Target, a hemerythrin-like domain-containing protein from Actinomycetes: MAWSNELRRVHDRLREALTVTQQALADGEPAEPATRELLLFCHGFCAALTAHHEGEDLGLFPAIAEQYPELRETLYYLRQDHSMMAHLLTGLQAAVARAAPPAELARHLEGLAAIMESHFRYEERQLLTVLKTLSLDTHPEIVGPL

Starting design, an 83-residue minibinder: KKKEKKKIFLSKKKKFYSLAEKFIKSKSSEVKKELKELLSLAFDDQVVNYVISFFSNPEEYDKEFIFLFTKRIERDLKEKFLN

Computed backbone of the complex, before any changes:
């Protein structure tokens, strides 16, 4: 199985999860506390994005850096993006824990949406060709659960 | 042509930092409009609106995060104008 296909598949699932979550929040009562269903959508998205970036940081990116030393600077920038999104996720996770209204949850997701899509496009542009030829003996799940 | 693209990017970078700083300090609607127009050269409306919202409320973030976020936007501008 090509790693480029798995990375694209995980990114597409995260894009869809974000879109579905944003639509669900837009349909919710904006000033009322969020329903359990909406909180679960937000929580699930936070968990999936976190697991994806942790898998990249701990597994995929080190493997790429070993085989392609010329990409180490690019991987450094990608890890900075992960740190920035982790910071934004902390704000969203705190709002979920308080059962914040859908309007507040949506504002947190706007920040993540703005950065995540740009980050995914940059990562795909920089890494997909390399991932077609990357030699790994590990299971594809190192790019995350989605 | 590569030299021309780099000159354009450096001009847009300088303009971005100037407008962002002015908007953070003044919240001027004229500066907001100029900043939106600049960002729209590289970003869709959702991203532009978020960046404007971010700079409208800088007190919600510490200074280090504001710096990192601003550098991230610069990187995206560079990608747009050099590629």
């Amino acid at each position: 199985m090509a790693w480029s296909n798995e990375l694209r598949r995980v990114h597409d699932r995260l894009r869809e999860a974000l879109t579905v979550t944003q639509q669900a929040l837009a349909d919710g009562e904006p000033a009322e506390p969020a329903t359990r269903e909406l909180l679960l959508f937000c929580h699930g998205f936070c968990a999936a994005l976190t697991a994806h970036h942790e898998g990249e940081d701990l597994g995929l990116f080190p493997a790429i850096a070993e085989q392609y030393p010329e990409l180490r600077e690019t991987l450094y920038y990608l890890r900075q993006d992960h740190s920035m999104m982790a910071h934004l996720l902390t704000g969203l996770q705190a709002a979920v824990a308080r059962a914040a209204p859908p309007a507040e949850l949506a504002r947190h997701l706007e920040g993540l949406a703005a950065i995540m899509e740009s980050h995914f496009r940059y990562e795909e542009r920089q890494l997909l060709t390399v991932l077609k030829t990357l030699s790994l003996d590990t299971h594809p799940e190192i790019v995350g659960p989605l | 042509k590569k030299k021309e693209k780099k000159k354009i990017f450096l001009s847009k970078k300088k303009k971005f930092y100037s407008l962002a700083e002015k908007f953070i300090k003044s919240k001027s609607s004229e500066v907001k409009k100029e900043l939106k127009e600049l960002l729209s050269l590289a970003f869709d409306d959702q991203v532009v609106n978020y960046v404007i919202s971010f700079f409208s409320n800088p007190e919600e973030y510490d200074k280090e995060f504001i710096f990192l976020f601003t550098k991230r936007i610069e990187r995206d501008l560079k990608e747009k104008f050099l590629n």

The site lies on the target's helices. It includes nonpolar M84, L88 and I115, small G111 and A114, the rings of Y77, H87 and Y122, and charged D81, E110 and R121. The binder faces it with helices 3 and 4.

Every structure and outcome here is computed, and none comes from an experiment. Each candidate mutates the best binder so far, called the working design, and is compared with it.

## Candidate 1

Problem: What does R75S+E79M do to the predicted strength of the complex?

Solution: It weakens it. On helix 4, the binder's R75 forms a salt bridge with target D81, while E79 pairs with target R125 and rests against target Y122. Neither replacement carries a charge, which may be why the candidate cannot be placed reliably. The starting design stays.

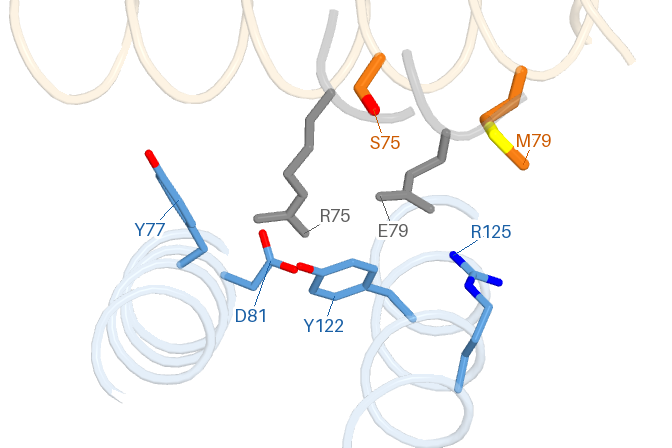
R75S+E79M near target Y77, D81, Y122 and R125, with old side chains gray, new ones orange and target residues blue. Throughout, dashed lines are the polar contacts of just the one model drawn; the discussion ignores those that don't recur across predictions.

## Candidate 2

Problem: Is R72E+D76N likely to harm binding?

Solution: Yes, the predicted harm is large. The binder's R72 pairs with target D81 and lies against target M84, and both it and D76 hydrogen-bond to target S118. The candidate has no dependable binding geometry. Glutamate facing D81 would turn attraction into repulsion, though D76N may share the blame. Both are dropped.

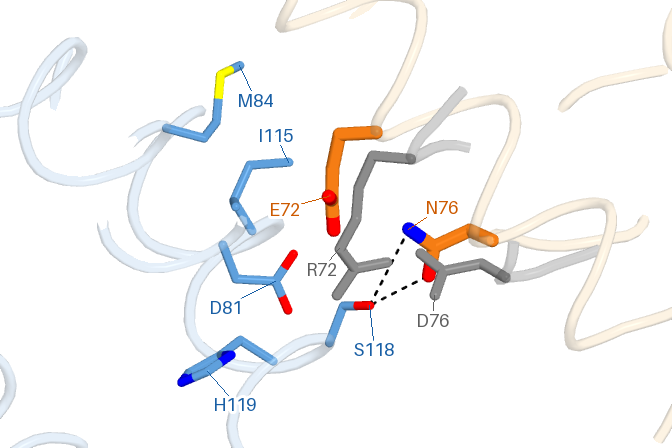
R72E+D76N near target D81, M84, I115 and S118.

## Candidate 3

Problem: A colleague expects F65Y+F69M to bind more poorly than the working design. Do the predictions agree?

Solution: No, predicted binding is comparable. On helix 4, tyrosine 65 covers target M84, H87 and L88 just as phenylalanine does. Methionine 69 keeps the contact with target I115 and adds M84. A similar ring and a flexible nonpolar chain seem to suit this greasy surface about equally well, and the working design is unchanged.

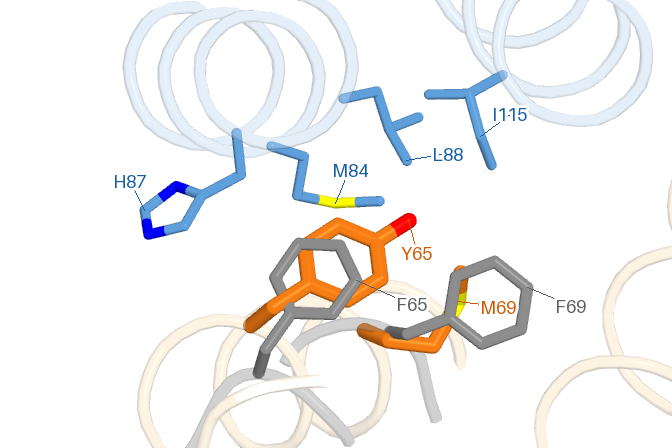
F65Y+F69M near target M84, H87, L88 and I115.

## Candidate 4

Problem: At a best estimate, does Y50M+Y61M+F65K strengthen, weaken or preserve binding?

Solution: It weakens it, by this estimate. Three binder rings go at once: Y50 on helix 3, over target E110, G111 and A114; loop residue Y61, grazing target H87 and L88; and F65. The candidate's placement is uncertain. A charge against target M84 and L88 could be costly, but no mutation is isolated, and none is kept.

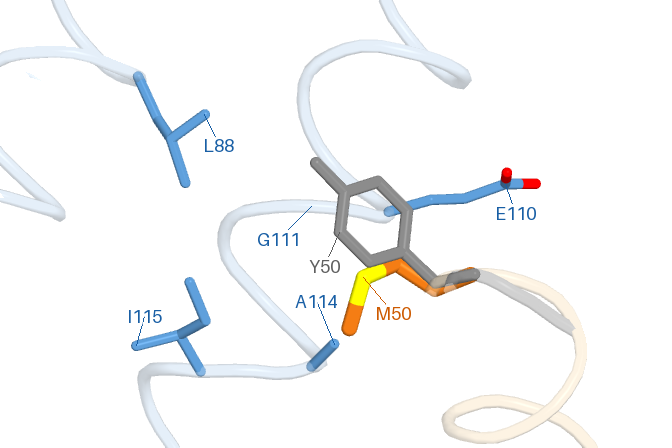
Y50M, with the variant laid onto the earlier design's pose, near target E110, G111 and A114.

## Candidate 5

Problem: How does Y50F+N57H+E79I change the modelled strength of the complex?

Solution: It strengthens it. Without its hydroxyl, the binder's ring at 50 sits on target G111 and I115, leaving E110 and A114. Isoleucine 79 gives up the salt bridge to target R125 but stays against Y122, while loop residue 57 has no lasting contact before or after.

Elsewhere, binder D44 pairs with target R121, Q46 reaches target A114 and Y61 meets target L88, although D76 loses its hydrogen bond. A better nonpolar match may explain the gain. All three mutations enter the working design.

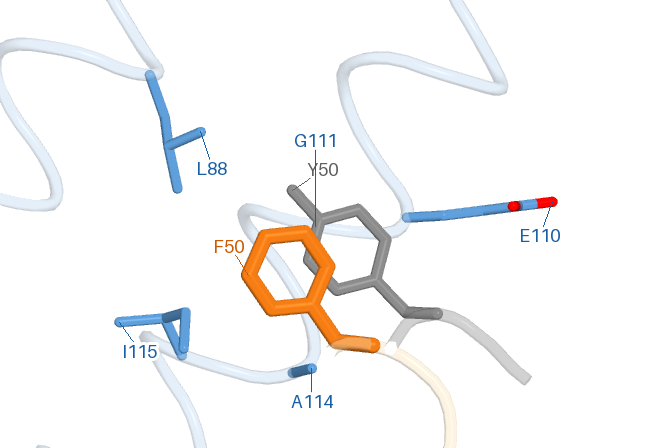
Y50F near target E110, G111, A114 and I115.

## Candidate 6

Problem: Should we expect K1S+Q46R+F69I to hurt binding?

Solution: No, it is likely beneficial. On helix 3, arginine 46 lies against target A114 as glutamine does. Isoleucine 69 keeps target M84 but loses I115, and binder position 1 stays out of the interface.

Binder F50 gains target L88 and K78 hydrogen-bonds to target Y77, while Y61 leaves target L88 and R72 lies less snugly against target D81. These exchanges offer no clear cause for the gain. All three mutations are carried forward.

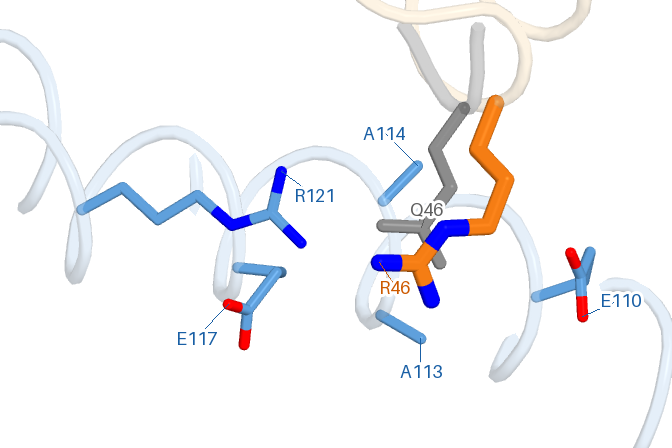
Q46R near target E110, A113 and A114.

## Candidate 7

Problem: Is it true that F50M+L68W+I69V is predicted to bind more poorly than the working design?

Solution: Yes, far more poorly. The binder's F50 covers target L88, G111 and I115, while L68 on helix 4 fits against target S83, M84 and H87, and I69 touches M84. The candidate finds no convincing position. All the replacements are nonpolar, so shape is a plausible cause: tryptophan may crowd its spot while the others cover less. It is set aside.

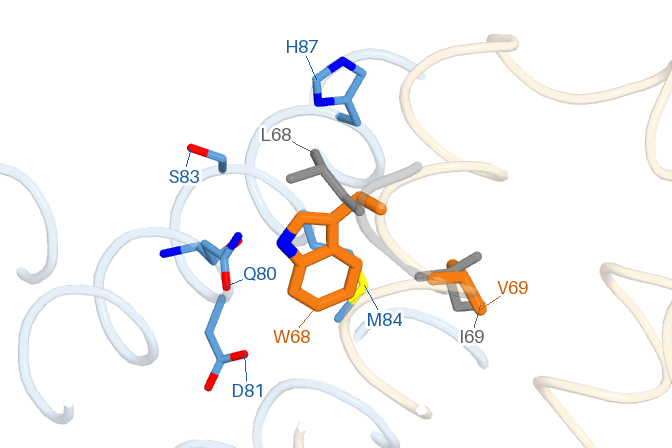
L68W+I69V, with the variant laid onto the earlier design's pose, near target S83, M84 and H87.

## Candidate 8

Problem: Would you estimate that V47L+F65I+K78A raises, lowers or maintains affinity?

Solution: It lowers the predicted affinity. Leucine 47 on helix 3 adds target I115 to valine's contact with A114, and isoleucine 65 keeps the ring's three neighbours. Alanine 78, however, loses lysine's salt bridge to target E73 and hydrogen bond to Y77. That loss, or a poorer fit at 65, may outweigh the added contact. The working design stands.

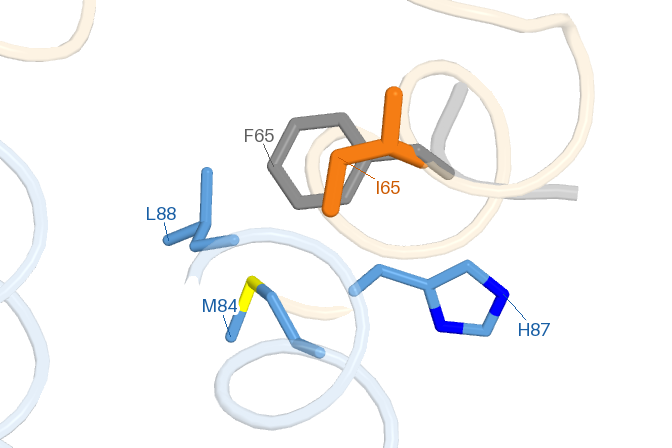
F65I near target M84, H87 and L88.

## Candidate 9

Problem: What effect does D62E+E64K have on the computed strength of the complex?

Solution: It weakens it greatly. In the binder's loop, the longer glutamate at 62 makes fuller contact with target H87. At 64, on helix 4, glutamate lies against that histidine and hydrogen-bonds to it, whereas lysine makes no stable contact. The charge reversal may be unwelcome there, though D62E cannot be cleared. Neither is kept.

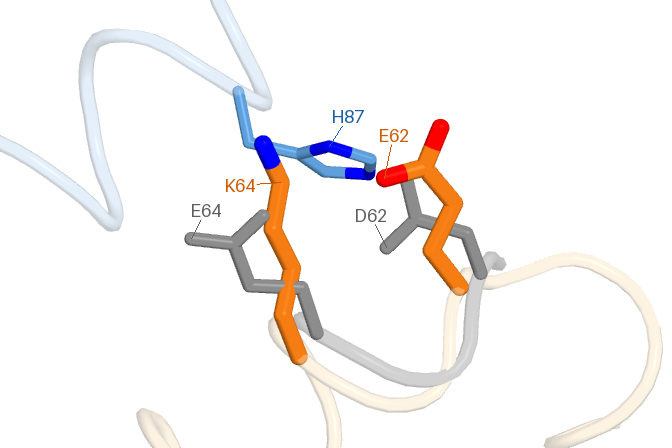
D62E+E64K near target H87.

## Candidate 10

Problem: Is V48T+D62S likely to be detrimental to binding?

Solution: No, it is predicted to help. Binder residue 48, on helix 3, has no persistent target contact in either form, and serine 62 only brushes target H87, as aspartate does. The visible gain is at binder R46, which now pairs with target E110 and touches A113, so the effect may be indirect. This becomes the working design.

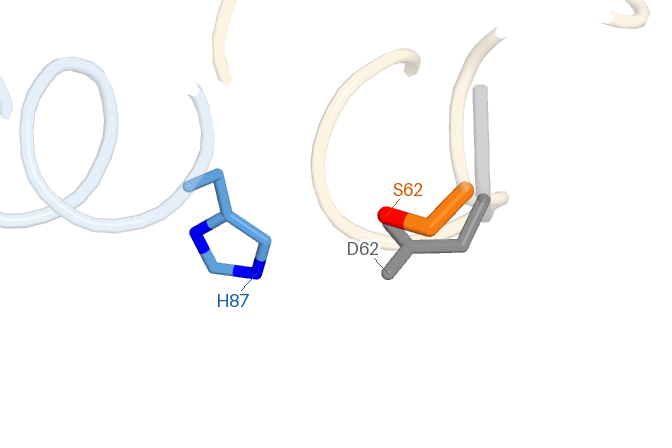
D62S near target H87.

## Candidate 11

Problem: My colleague thinks E64D+L68D will bind less well than the working design. What is your opinion?

Solution: The prediction supports your colleague, by a wide margin. The shorter aspartate at 64 loses its hold on target H87. Aspartate 68 merely skims target M84, where leucine fits against S83, M84 and H87. Exchanging a well-seated nonpolar side chain for a charge probably costs both contact and hydration. The pair is discarded.

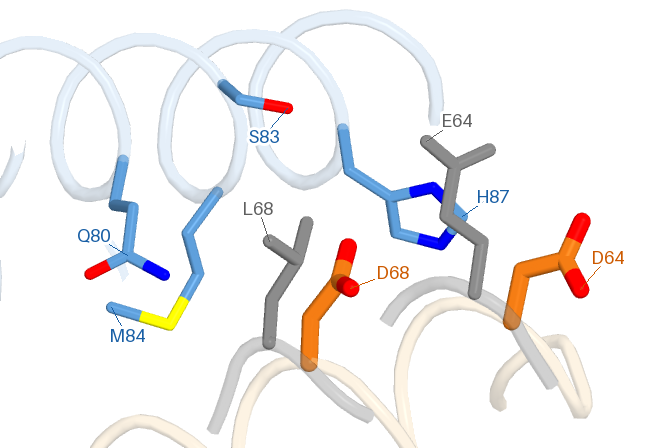
E64D+L68D near target S83, M84 and H87.

## Candidate 12

Problem: By your best estimate, does D44V+F65W tighten, loosen or preserve binding?

Solution: It loosens it markedly, by this estimate. Valine at loop position 44 removes a charge and a light contact with target R121. Tryptophan 65 still meets target M84, H87 and L88, but binder L68 loses target S83, suggesting that the larger ring may nudge its neighbour. Neither mutation is retained.

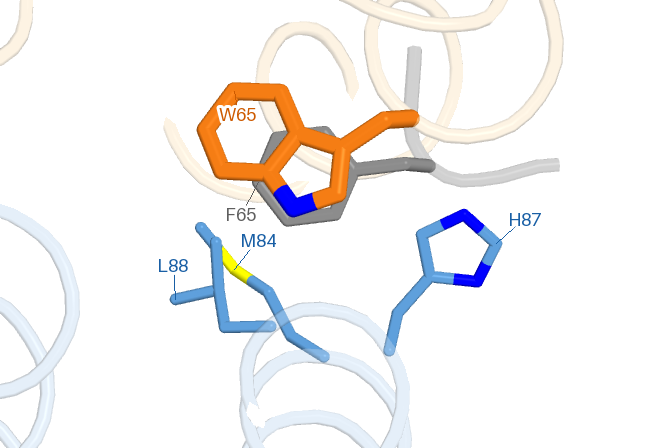
F65W near target M84, H87 and L88.

## Candidate 13

Problem: What does V47N+F50W do to the complex's predicted strength?

Solution: It weakens it sharply. Asparagine 47 still touches target A114, but sets a polar amide against a methyl group. Tryptophan 50 adds target L88 to G111 and I115, while binder E64 and L68 lose close contact with target H87 and S83, respectively. Extra bulk on helix 3 may unseat helix 4. The working design holds.

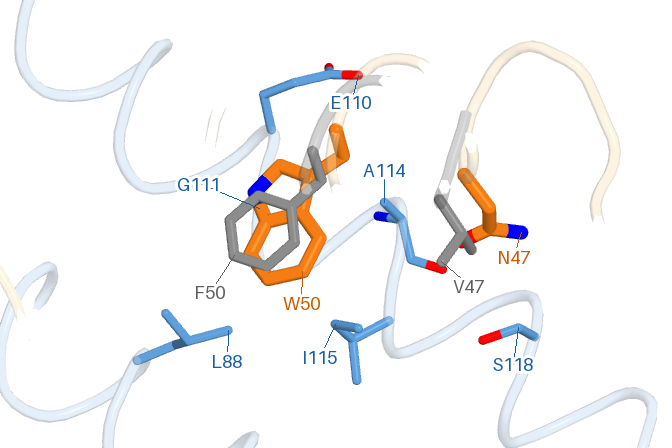
V47N+F50W near target L88, G111, A114 and I115.

## Candidate 14

Problem: Is binding likely to suffer from R46F+Y61G+L68M?

Solution: Yes, it is expected to suffer badly. Phenylalanine 46 keeps target A114 but loses A113 and the salt bridge to E110. Glycine 61 removes a faint contact with target L88 and may loosen the binder's loop. Methionine 68 keeps target M84 and H87 but misses S83. Any of these losses could contribute, and all three mutations are dropped.

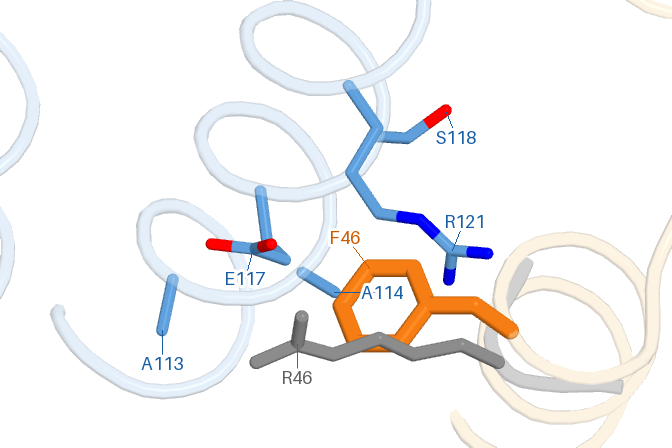
R46F, with the old binder laid onto the new pose, near target A113, A114 and E117.

## Candidate 15

Problem: Suppose a colleague says F50L+F65Q+I79F binds worse than the working design. Does the modelling bear that out?

Solution: Yes, modelled binding is much worse, and no trustworthy arrangement emerges. The binder loses its rings over target G111 and I115 and over M84, H87 and L88, and gains one where I79 meets target Y122. Thinner, more polar cover for the target's nonpolar surface is a reasonable explanation. Nothing is carried forward.

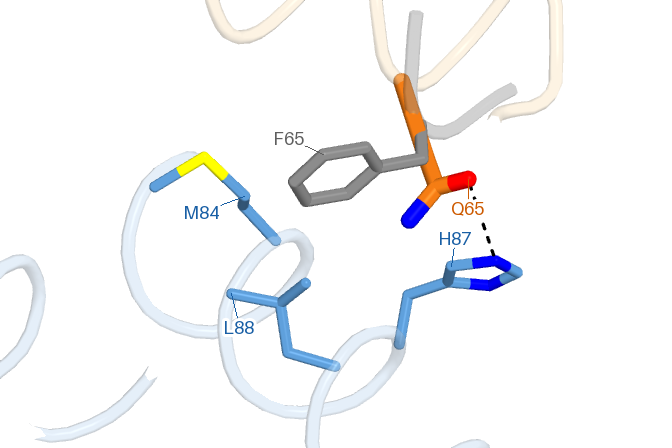
F65Q near target M84, H87 and L88.

## Candidate 16

Problem: Could you estimate whether F9Y+E64D strengthens, weakens or preserves binding?

Solution: It strengthens it, by this estimate. Binder residue 9, on helix 1, makes no regular target contact either way. Aspartate 64 keeps the negative charge but gives up the hydrogen bond to target H87, now only grazing it. These contacts do not explain the gain. Both mutations are kept, and because E64D is tolerated here, L68D is the likelier culprit in candidate 11.

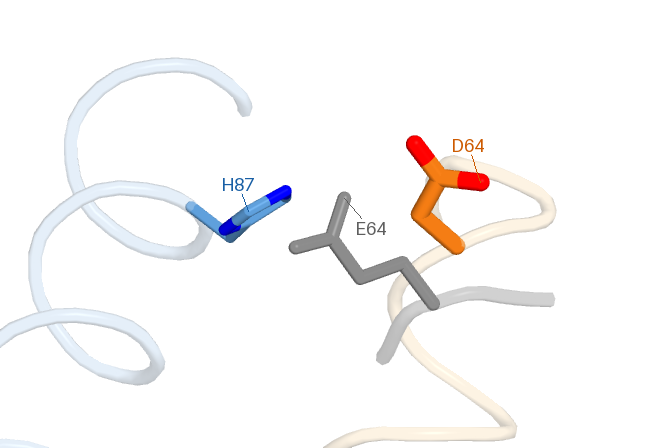
E64D near target H87.

## What this target wants

The overall best is candidate 16, with a confidently modelled interface and far better predicted binding than the start. It carries K1S+F9Y+Q46R+V48T+Y50F+N57H+D62S+E64D+F69I+E79I.

Final design: SKKEKKKIYLSKKKKFYSLAEKFIKSKSSEVKKELKELLSLAFDDRVTNFVISFFSHPEEYSKDFIFLITKRIERDLKIKFLN

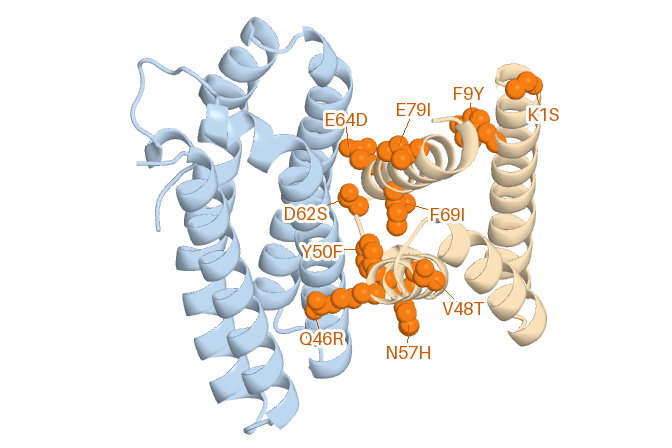
The whole final complex, with the target pale blue, the binder pale orange and side chains that differ from the start as orange spheres.

Mutations always come in groups here, so preferences at single positions are inferences.

The predictions favor a nonpolar centre of well-matched size. The binder's F50 covers target G111 and I115, and V47 meets target A114. F65 covers target M84 and L88, with tyrosine apparently acceptable too. Binder L68 and I69 also gather around target M84, while I79 lies against target Y77 and Y122.

Around that centre, they favor complementary charges: binder R72 and R75 for target D81, R46 for target E110, D44 for target R121, and E60 for target R107. The binder's loop adds H57 against target R107 and Y61 against target L88 and H108. At binder position 64, an acidic side chain seems suitable even without a hydrogen bond.

They disfavor candidates that put tryptophan at binder positions 50, 65 or 68, remove the rings at 50 or 65, replace L68, or give up the arginines and the acidic residue at 64. On this surface, predicted binding seems to depend more on fit and charge than on simply touching more of the target.